Student: The target is a TetR/AcrR family transcriptional regulator from Schaedlerella, with this sequence: MAGVGRTSFYRNYKEKEDIVKAYVERLFQDWVNKYKETPDLPAREVVWIVFSHFEAHRDFYTLLNERGLVYLLKDIILNLCGFNPEQEMRAAYSSAYVAFFLYGWIEVWFRRGMKDTAEELIAYLPQ

The starting nanobody, numbered sequentially along its chain, is: DVQLVESGGGSVQAGGSLRLSCAASGKTSSIFSMGWFRQAPGKEREGVAAGHRLFGITYYADSVKGRFTVSLDNAENTVYLQMNSLKPEDTALYYCAAGNNLGVVGLDPKDYAYWGQGTQVTVSS

In silico complex, binder last:
């Protein structure tokens, strides 16, 4: 018990974070798969798929936000945008640019109580 | 799948201009970036210019900055390359490319999943 408790605490905490990440990644993948057969979706509407995912799972993401776990979305959104640390700088930082644009909007959305709709958010996308 | 068709290539005197076009068709909802590459005989394919379809991210090779402009028309699923002040060194087969990662734009061929057949640009002195 002694000595194992501190090491076990950090390992258990990391395992819980990984479980939450895997669940969120699965929710995202299931959502994206619903729309992958839409052949003529404009590029702007692909970003809508991302926002509509959060809107459709509002209760879960509200709980995640209340528990201070929104930071876990950063890696998920980076991966969604195609980030790979071995990329050439242009690709690495363009993927980060897009990913943190999306993350920042989602963060603001949570702070606004998710009262805005996905459709309203898309209307504000730069064109 | 995605099909890319280039047009606008041809022959021009040094100092002249050409405008390349590339139209995408098929599952274009999976395309988030488009760009131009070129390959001269005996040389490796190199990135020329590329941009993101949704965000204001564009990149240019140092050799073409200030002379070439890439632009994207999302309504027509088309990317353009306006080439001004052309030099004999710009002579190459120009390829259109499209990327399927939501955030990736670059000048590396590995950044792109789809490729056109190419259009020849010849600049004579």
């Amino acid at each position: 018990m002694a000595g194992v408790g501190r090491t076990s605490f950090y390992r258990n905490y990391k395992e819980k974070e990984d479980i939450v990440k895997a669940y969120v990644e699965r929710l995202f993948q299931d959502w994206v798969n619903k729309y992958k057969e839409t052949p003529d979706l404009p590029a702007r509407e692909v970003v809508w798929i991302v926002f509509s995912h959060f809107e459709a799972h509002r209760d879960f993401y509200t709980l995640l936000n209340e528990r201070g776990l929104v930071y876990l979305l950063k890696d998920i959104i980076l991966n969604l945008c195609g980030f790979n640390p071995e990329q050439e700088m242009r690709a690495a930082y363009s993927s980060a640019y897009v990913a943190f644009f999306l993350y920042g909007w989602i963060e603001v959305w949570f702070r606004r109580g998710m009262k805005d709709t996905a459709e309203e958010l898309i209307a504000y996308l730069p064109q | 799948d995605v099909q890319l068709v280039e047009s606008g290539g041809g022959s021009v005197q040094a100092g002249g201009s050409l405008r390349l076009s590339c139209a995408a068709s098929g599952k274009t909802s999976s395309i988030f970036s488009m760009g131009w590459f070129r390959q001269a005989p005996g040389k490796e394919r190199e990135g020329v210019a590329a941009g993101h379809r949704l965000f204001g991210i564009t990149y240019y090779a140092d050799s073409v900055k200030g002379r070439f402009t890439v632009s994207l028309d999302n309504a027509e699923n088309t990317v353009y390359l306006q080439m001004n002040s052309l030099k004999p060194e710009d002579t190459a087969l120009y390829y259109c490319a499209a990327g399927n990662n939501l955030g990736v734009v670059g000048l590396d061929p590995k950044d792109y999943a789809y490729w056109g057949q190419g259009t020849q640009v010849t600049v004579s002195s």

Tutor: Every structure and binding outcome we discuss is a computational prediction, not a measurement.

Student: The first step is L107F, in the nanobody's CDR3. What does it do?

Tutor: It is predicted to bind better than the starting design. Leucine rests against the target's R90, and phenylalanine keeps that contact while its backbone gains a hydrogen bond to the target's E88. A flat ring may cover the long arginine side chain better and settle the loop where that bond can form. L107F becomes the running best.

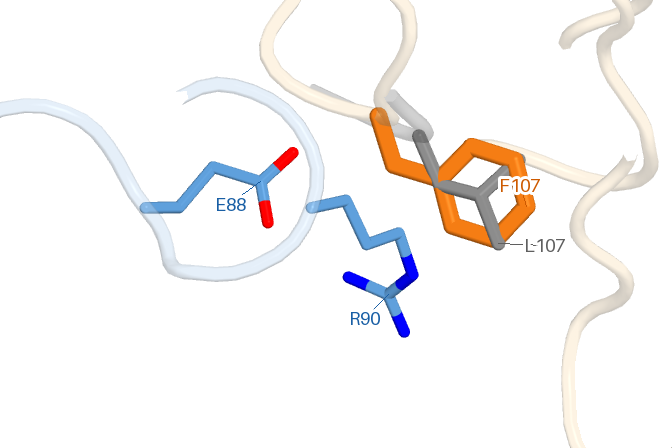
L107F beside target E88 and R90, with the old side chain in gray, the new one in orange and target residues in blue. Throughout, dashed lines are the polar contacts of just the one model drawn; only those that persist from model to model count as bonds in the text.

Student: What happens when L54Q, in CDR2, is added?

Tutor: Predicted binding is much stronger. Leucine only leans on the target's R44, whereas glutamine hydrogen-bonds to the backbone of target R44 and V46 and lies against E45. This stretch, where a loop enters a helix, seems to offer backbone groups that an amide can pair with and a hydrocarbon cannot.

Other contacts appear too: the binder's S29 makes a backbone hydrogen bond to target Y35 and touches A43, and the binder's F55 reaches target V46. The running best is now L54Q/L107F.

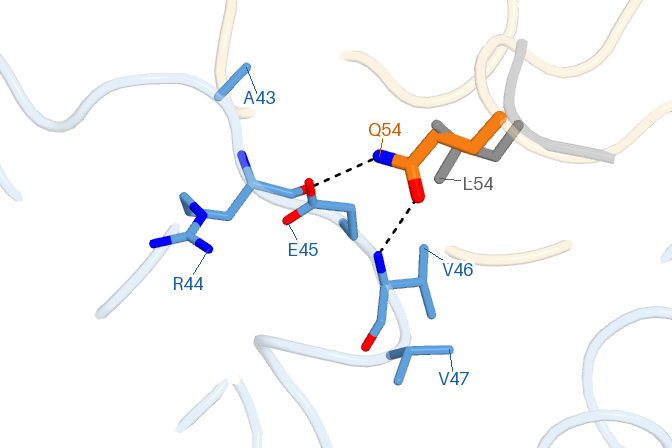
L54Q with target residues A43 through V47.

Student: How does G103D, in CDR3, compare with that?

Tutor: It is expected to be a far weaker binder. The backbone of G103 hydrogen-bonds to the backbones of target C81 and S95, and also to S94. With aspartate, no reliable bound structure emerges. Glycine probably allows a close approach that leaves no room for a side chain, and burying a charge would add to the cost.

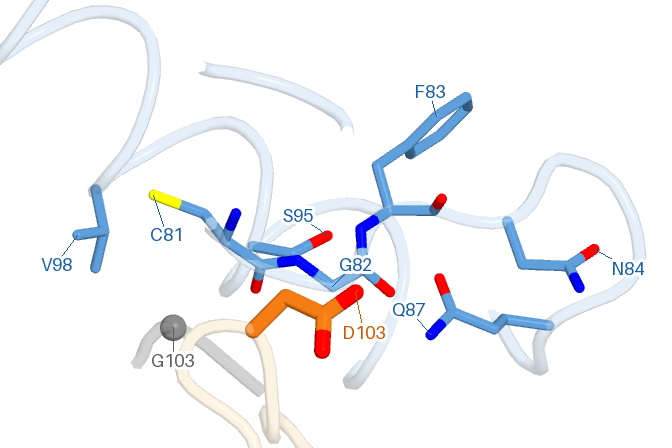
G103D overlaid on the earlier design's pose, with target residues including C81, G82, S95 and V98.

Student: And G106K, further along the same loop?

Tutor: This variant is predicted to bind much more weakly than the running best. G106 only grazes the target's E88 and R90, and the lysine version cannot be placed on the target with confidence. Lysine might seem a natural partner for E88, but its length, or its positive charge near R90, may outweigh that attraction.

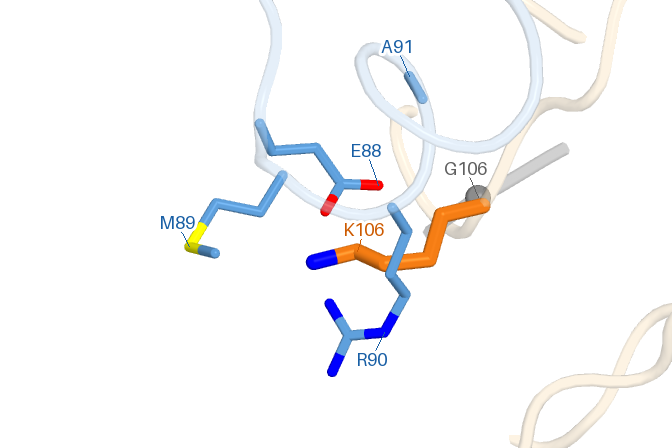
G106K superimposed on the earlier pose, near target E88, M89, R90 and A91.

Student: What does the substitution V105L do?

Tutor: Predicted binding falls sharply. The binder's V105 sits against target S94, and its backbone hydrogen-bonds to S94 and to the backbone of A91. Leucine leaves the binding arrangement uncertain. It is only one carbon larger, but it reaches further and branches later, which could push the loop off this helix.

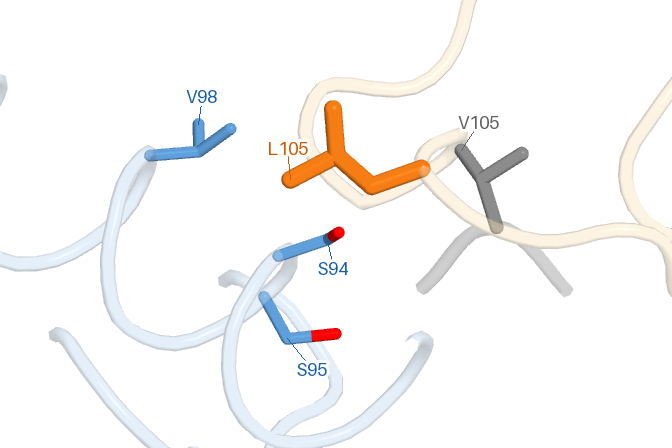
V105L with target S94, S95 and V98.

Student: Back in CDR2, what about F55V?

Tutor: It is predicted to bind worse. The phenylalanine ring spans a hydrophobic patch made of the target's V46, Y97, V98 and F101, while valine reaches only Y97. Both side chains are nonpolar, so the loss likely reflects size and shape. The running best keeps F55.

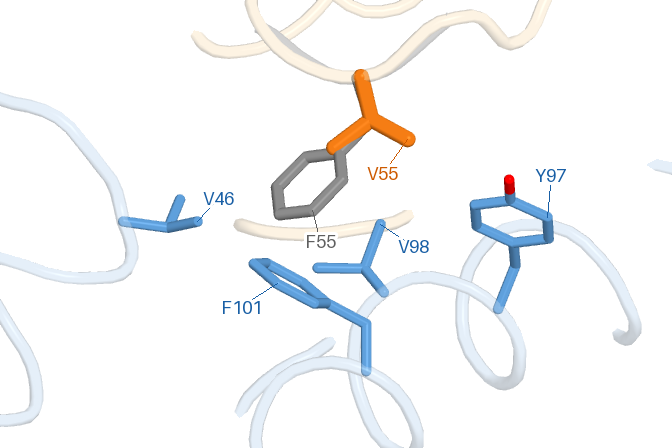
F55V with target V46, Y97, V98 and F101.

Student: How does Y59F fare?

Tutor: Predicted binding is essentially unchanged. The binder's Y59 lies on target R90 and S94 and hydrogen-bonds to the R90 backbone. Phenylalanine lacks the hydroxyl and loses that bond, but keeps both packing contacts. The ring therefore seems to supply most of the benefit. With nothing gained, tyrosine stays.

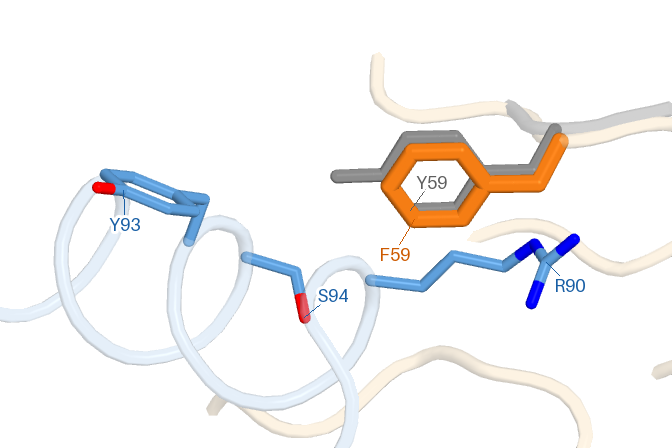
Y59F beside target R90, Y93 and S94.

Student: What is the outcome for G103M?

Tutor: It is predicted to bind far worse than the running best. Glycine's backbone bonds to target C81, S94 and S95 give way to a complex too uncertain to interpret. Methionine is uncharged and flexible, so aspartate's charge is unlikely to be the whole explanation at this position. Lack of space would account for both results.

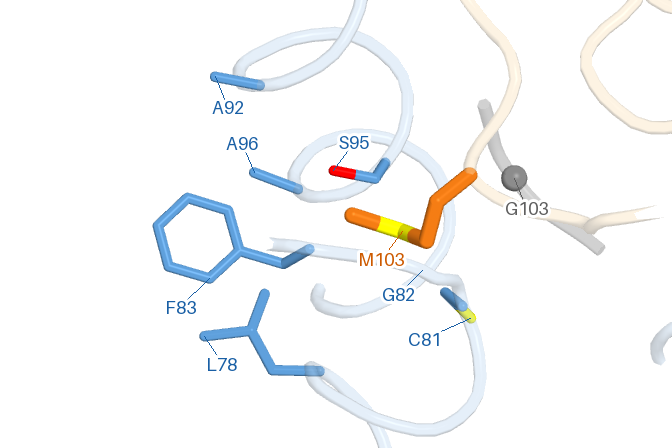
G103M laid onto the earlier pose, among target residues including L78, C81, G82 and S95.

Student: And methionine at the other position, V105M?

Tutor: That is expected to be a much weaker binder. No dependable pose replaces the one in which valine holds close to target A91 and S94. Methionine is unbranched and bends more easily than leucine, yet it fares poorly too. Both are longer than valine, which suggests that this site needs a compact side chain.

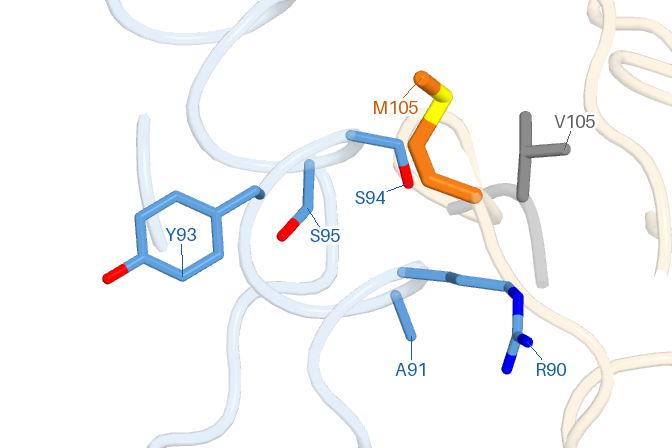
V105M overlaid on the earlier pose, alongside target R90 through S95.

Student: What comes of I57A, in CDR2?

Tutor: Predicted binding is far weaker. Isoleucine rests on the target's S94 and Y97, roughly one helical turn apart, and with alanine the nanobody has no well-defined position. A lone methyl group probably cannot cover that surface, so the bulk of I57 appears to help seat CDR2 on the helix.

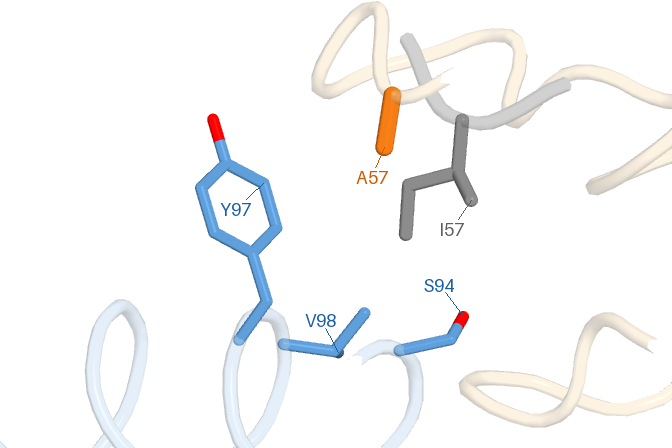
I57A with target S94, Y97 and V98.

Student: Staying in that loop, what about H52T?

Tutor: It is predicted to bind much more weakly. Histidine makes only glancing contact with target V46 and V98, yet the threonine variant yields no trustworthy complex. Those contacts do not explain so large a loss. H52 might support the shape of the binding loops, but that is conjecture.

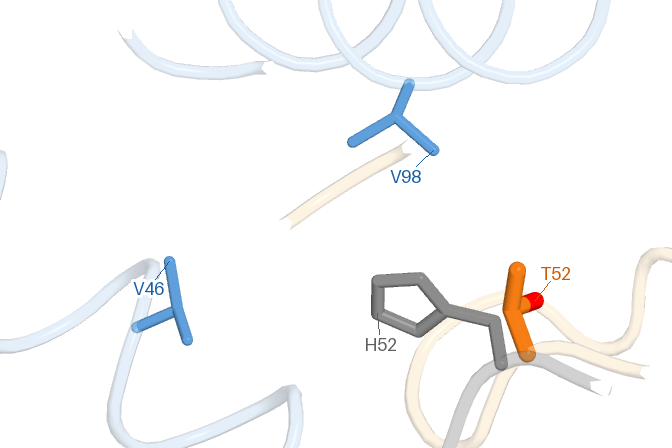
H52T near target V46 and V98.

Student: How does L102V, in CDR3, turn out?

Tutor: It is predicted to bind worse than the running best. Leucine nestles against the target's V32, L80 and C81. Valine keeps C81 and picks up V46, but loses V32 and L80. CDR1 changes as well: the binder's F32 gains contact with target K36, while its S29 loses the bond to Y35 and the contact with A43. The shorter side chain may change how the nanobody sits, with effects beyond its own site.

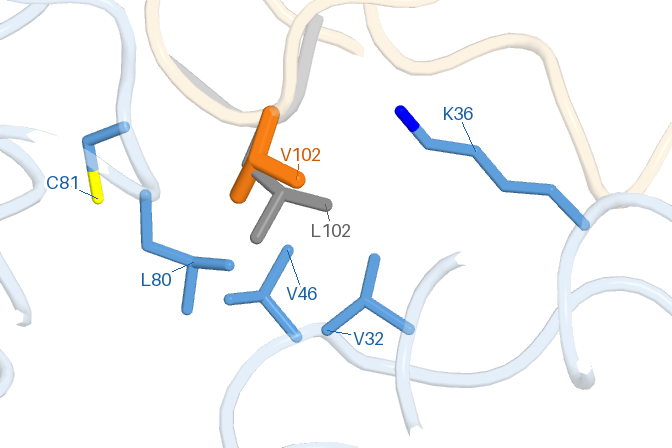
L102V with target V32, K36, V46, L80 and C81.

Student: What does F32L do in CDR1?

Tutor: Predicted binding weakens greatly. The binder's F32 fits against target Y35, V46 and I49. Leucine retains V46 and touches R44, but no longer meets Y35 or I49. Being hydrophobic is apparently not enough here, and the broad ring seems needed to bridge those residues.

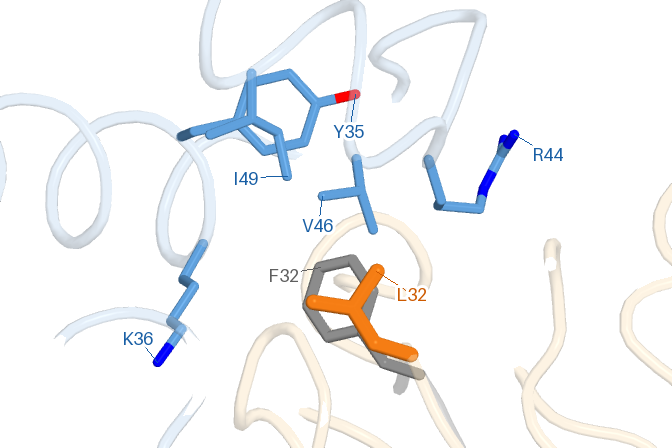
F32L among target Y35, K36, R44, V46 and I49.

Student: What is the result of G106S?

Tutor: It is predicted to bind about as well as the running best. Where glycine just brushes target E88 and R90, serine settles against E88 and A91. Glycine is thus not essential here, and the contrast with lysine suggests room for a small neutral group. The added contact brings no clear gain, so G106 stays.

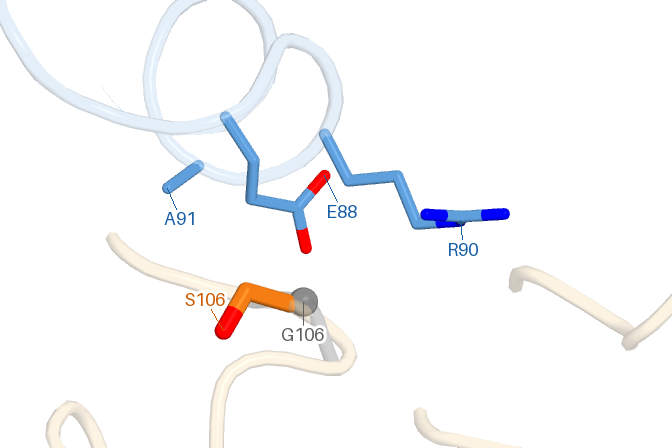
G106S beside target E88, R90 and A91.

Student: And L102S?

Tutor: It is expected to be a far weaker binder. Leucine's packing on target V32, L80 and C81 is replaced by no convincing bound arrangement. Serine is both short and polar, and it does worse than valine. That order fits a site that rewards filling with hydrocarbon.

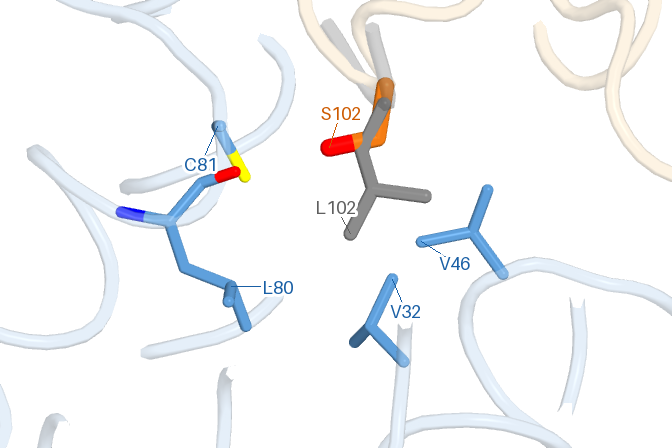
L102S superimposed on the earlier pose, with target V32, V46, L80 and C81.

Student: How does G103Q compare with the running best?

Tutor: It is predicted to bind far worse. The nanobody's placement becomes unreliable, so nothing can be said of new contacts to replace glycine's bonds with target C81, S94 and S95. Acidic, hydrophobic and neutral polar side chains all cause large losses here. That points to a need for glycine itself, for its small size or the backbone angles it permits.

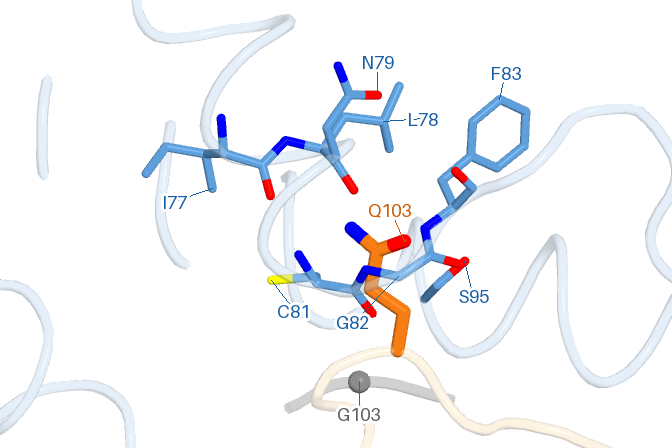
G103Q laid onto the earlier pose, with target residues including L78, C81, G82 and S95.

Student: What happens with Y59E?

Tutor: Predicted binding is weaker. Glutamate still touches the target's R90 and forms a salt bridge with it, but gives up tyrosine's bond to the R90 backbone and its packing on S94. The binder's Y60 gains a backbone hydrogen bond to R90, while its S29, G103 and V105 lose bonds to target Y35, S94 and A91, respectively. Since phenylalanine is tolerated, the likely problem is the missing ring or the added charge, and the salt bridge does not compensate.

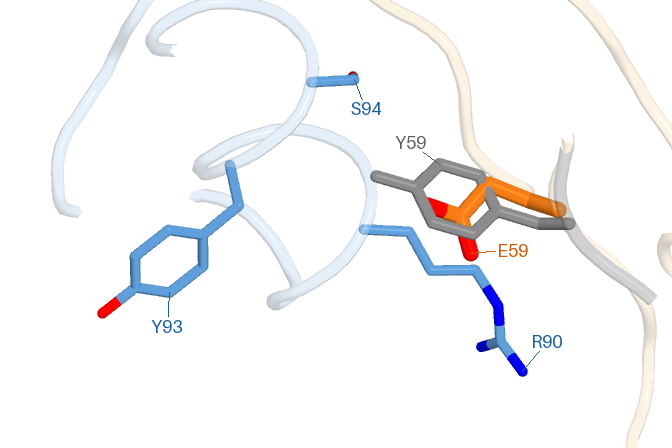
Y59E with target R90, Y93 and S94.

Student: Which design comes out best overall?

Tutor: L54Q/L107F, which has a confidently modelled interface and is predicted to bind much more tightly than the starting nanobody. Its sequence is: DVQLVESGGGSVQAGGSLRLSCAASGKTSSIFSMGWFRQAPGKEREGVAAGHRQFGITYYADSVKGRFTVSLDNAENTVYLQMNSLKPEDTALYYCAAGNNLGVVGFDPKDYAYWGQGTQVTVSS

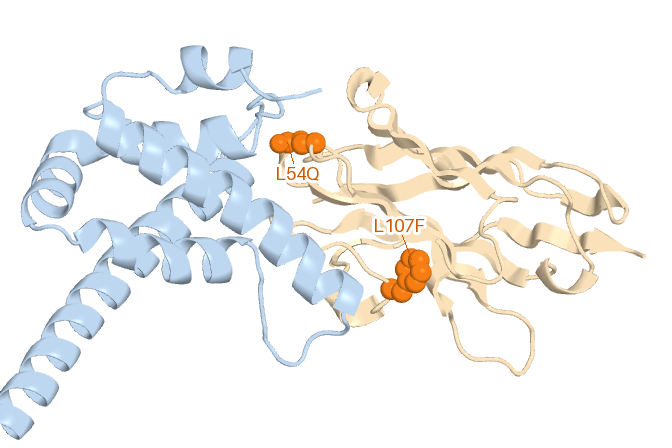
The whole final complex, with the target in pale blue, the binder in pale orange and the side chains that differ from the start as orange spheres.

Student: So what does this target want from a binder?

Tutor: The predictions favor a CDR3 that lies close enough for its backbone to bond with target C81, A91, S94 and S95. That calls for glycine at binder position 103, compact valine at 105, and glycine or serine at 106.

Around this, they favor substantial hydrophobic side chains on the binder: F32 against target Y35, V46 and I49, L102 against V32, L80 and C81, F55 across the patch around Y97 and V98, and I57 on S94 and Y97. The target's R90 suits aromatic neighbors, with phenylalanine at binder position 107 and either tyrosine or phenylalanine at 59. The largest predicted gain comes from glutamine at 54, whose amide pairs with the target's backbone at R44 and V46.

They argue against lengthening the side chain at 103 or 105, placing lysine at 106, shrinking the hydrophobic contacts, or trading the ring at 59 for a salt bridge. They also favor keeping H52, even though it scarcely meets the target.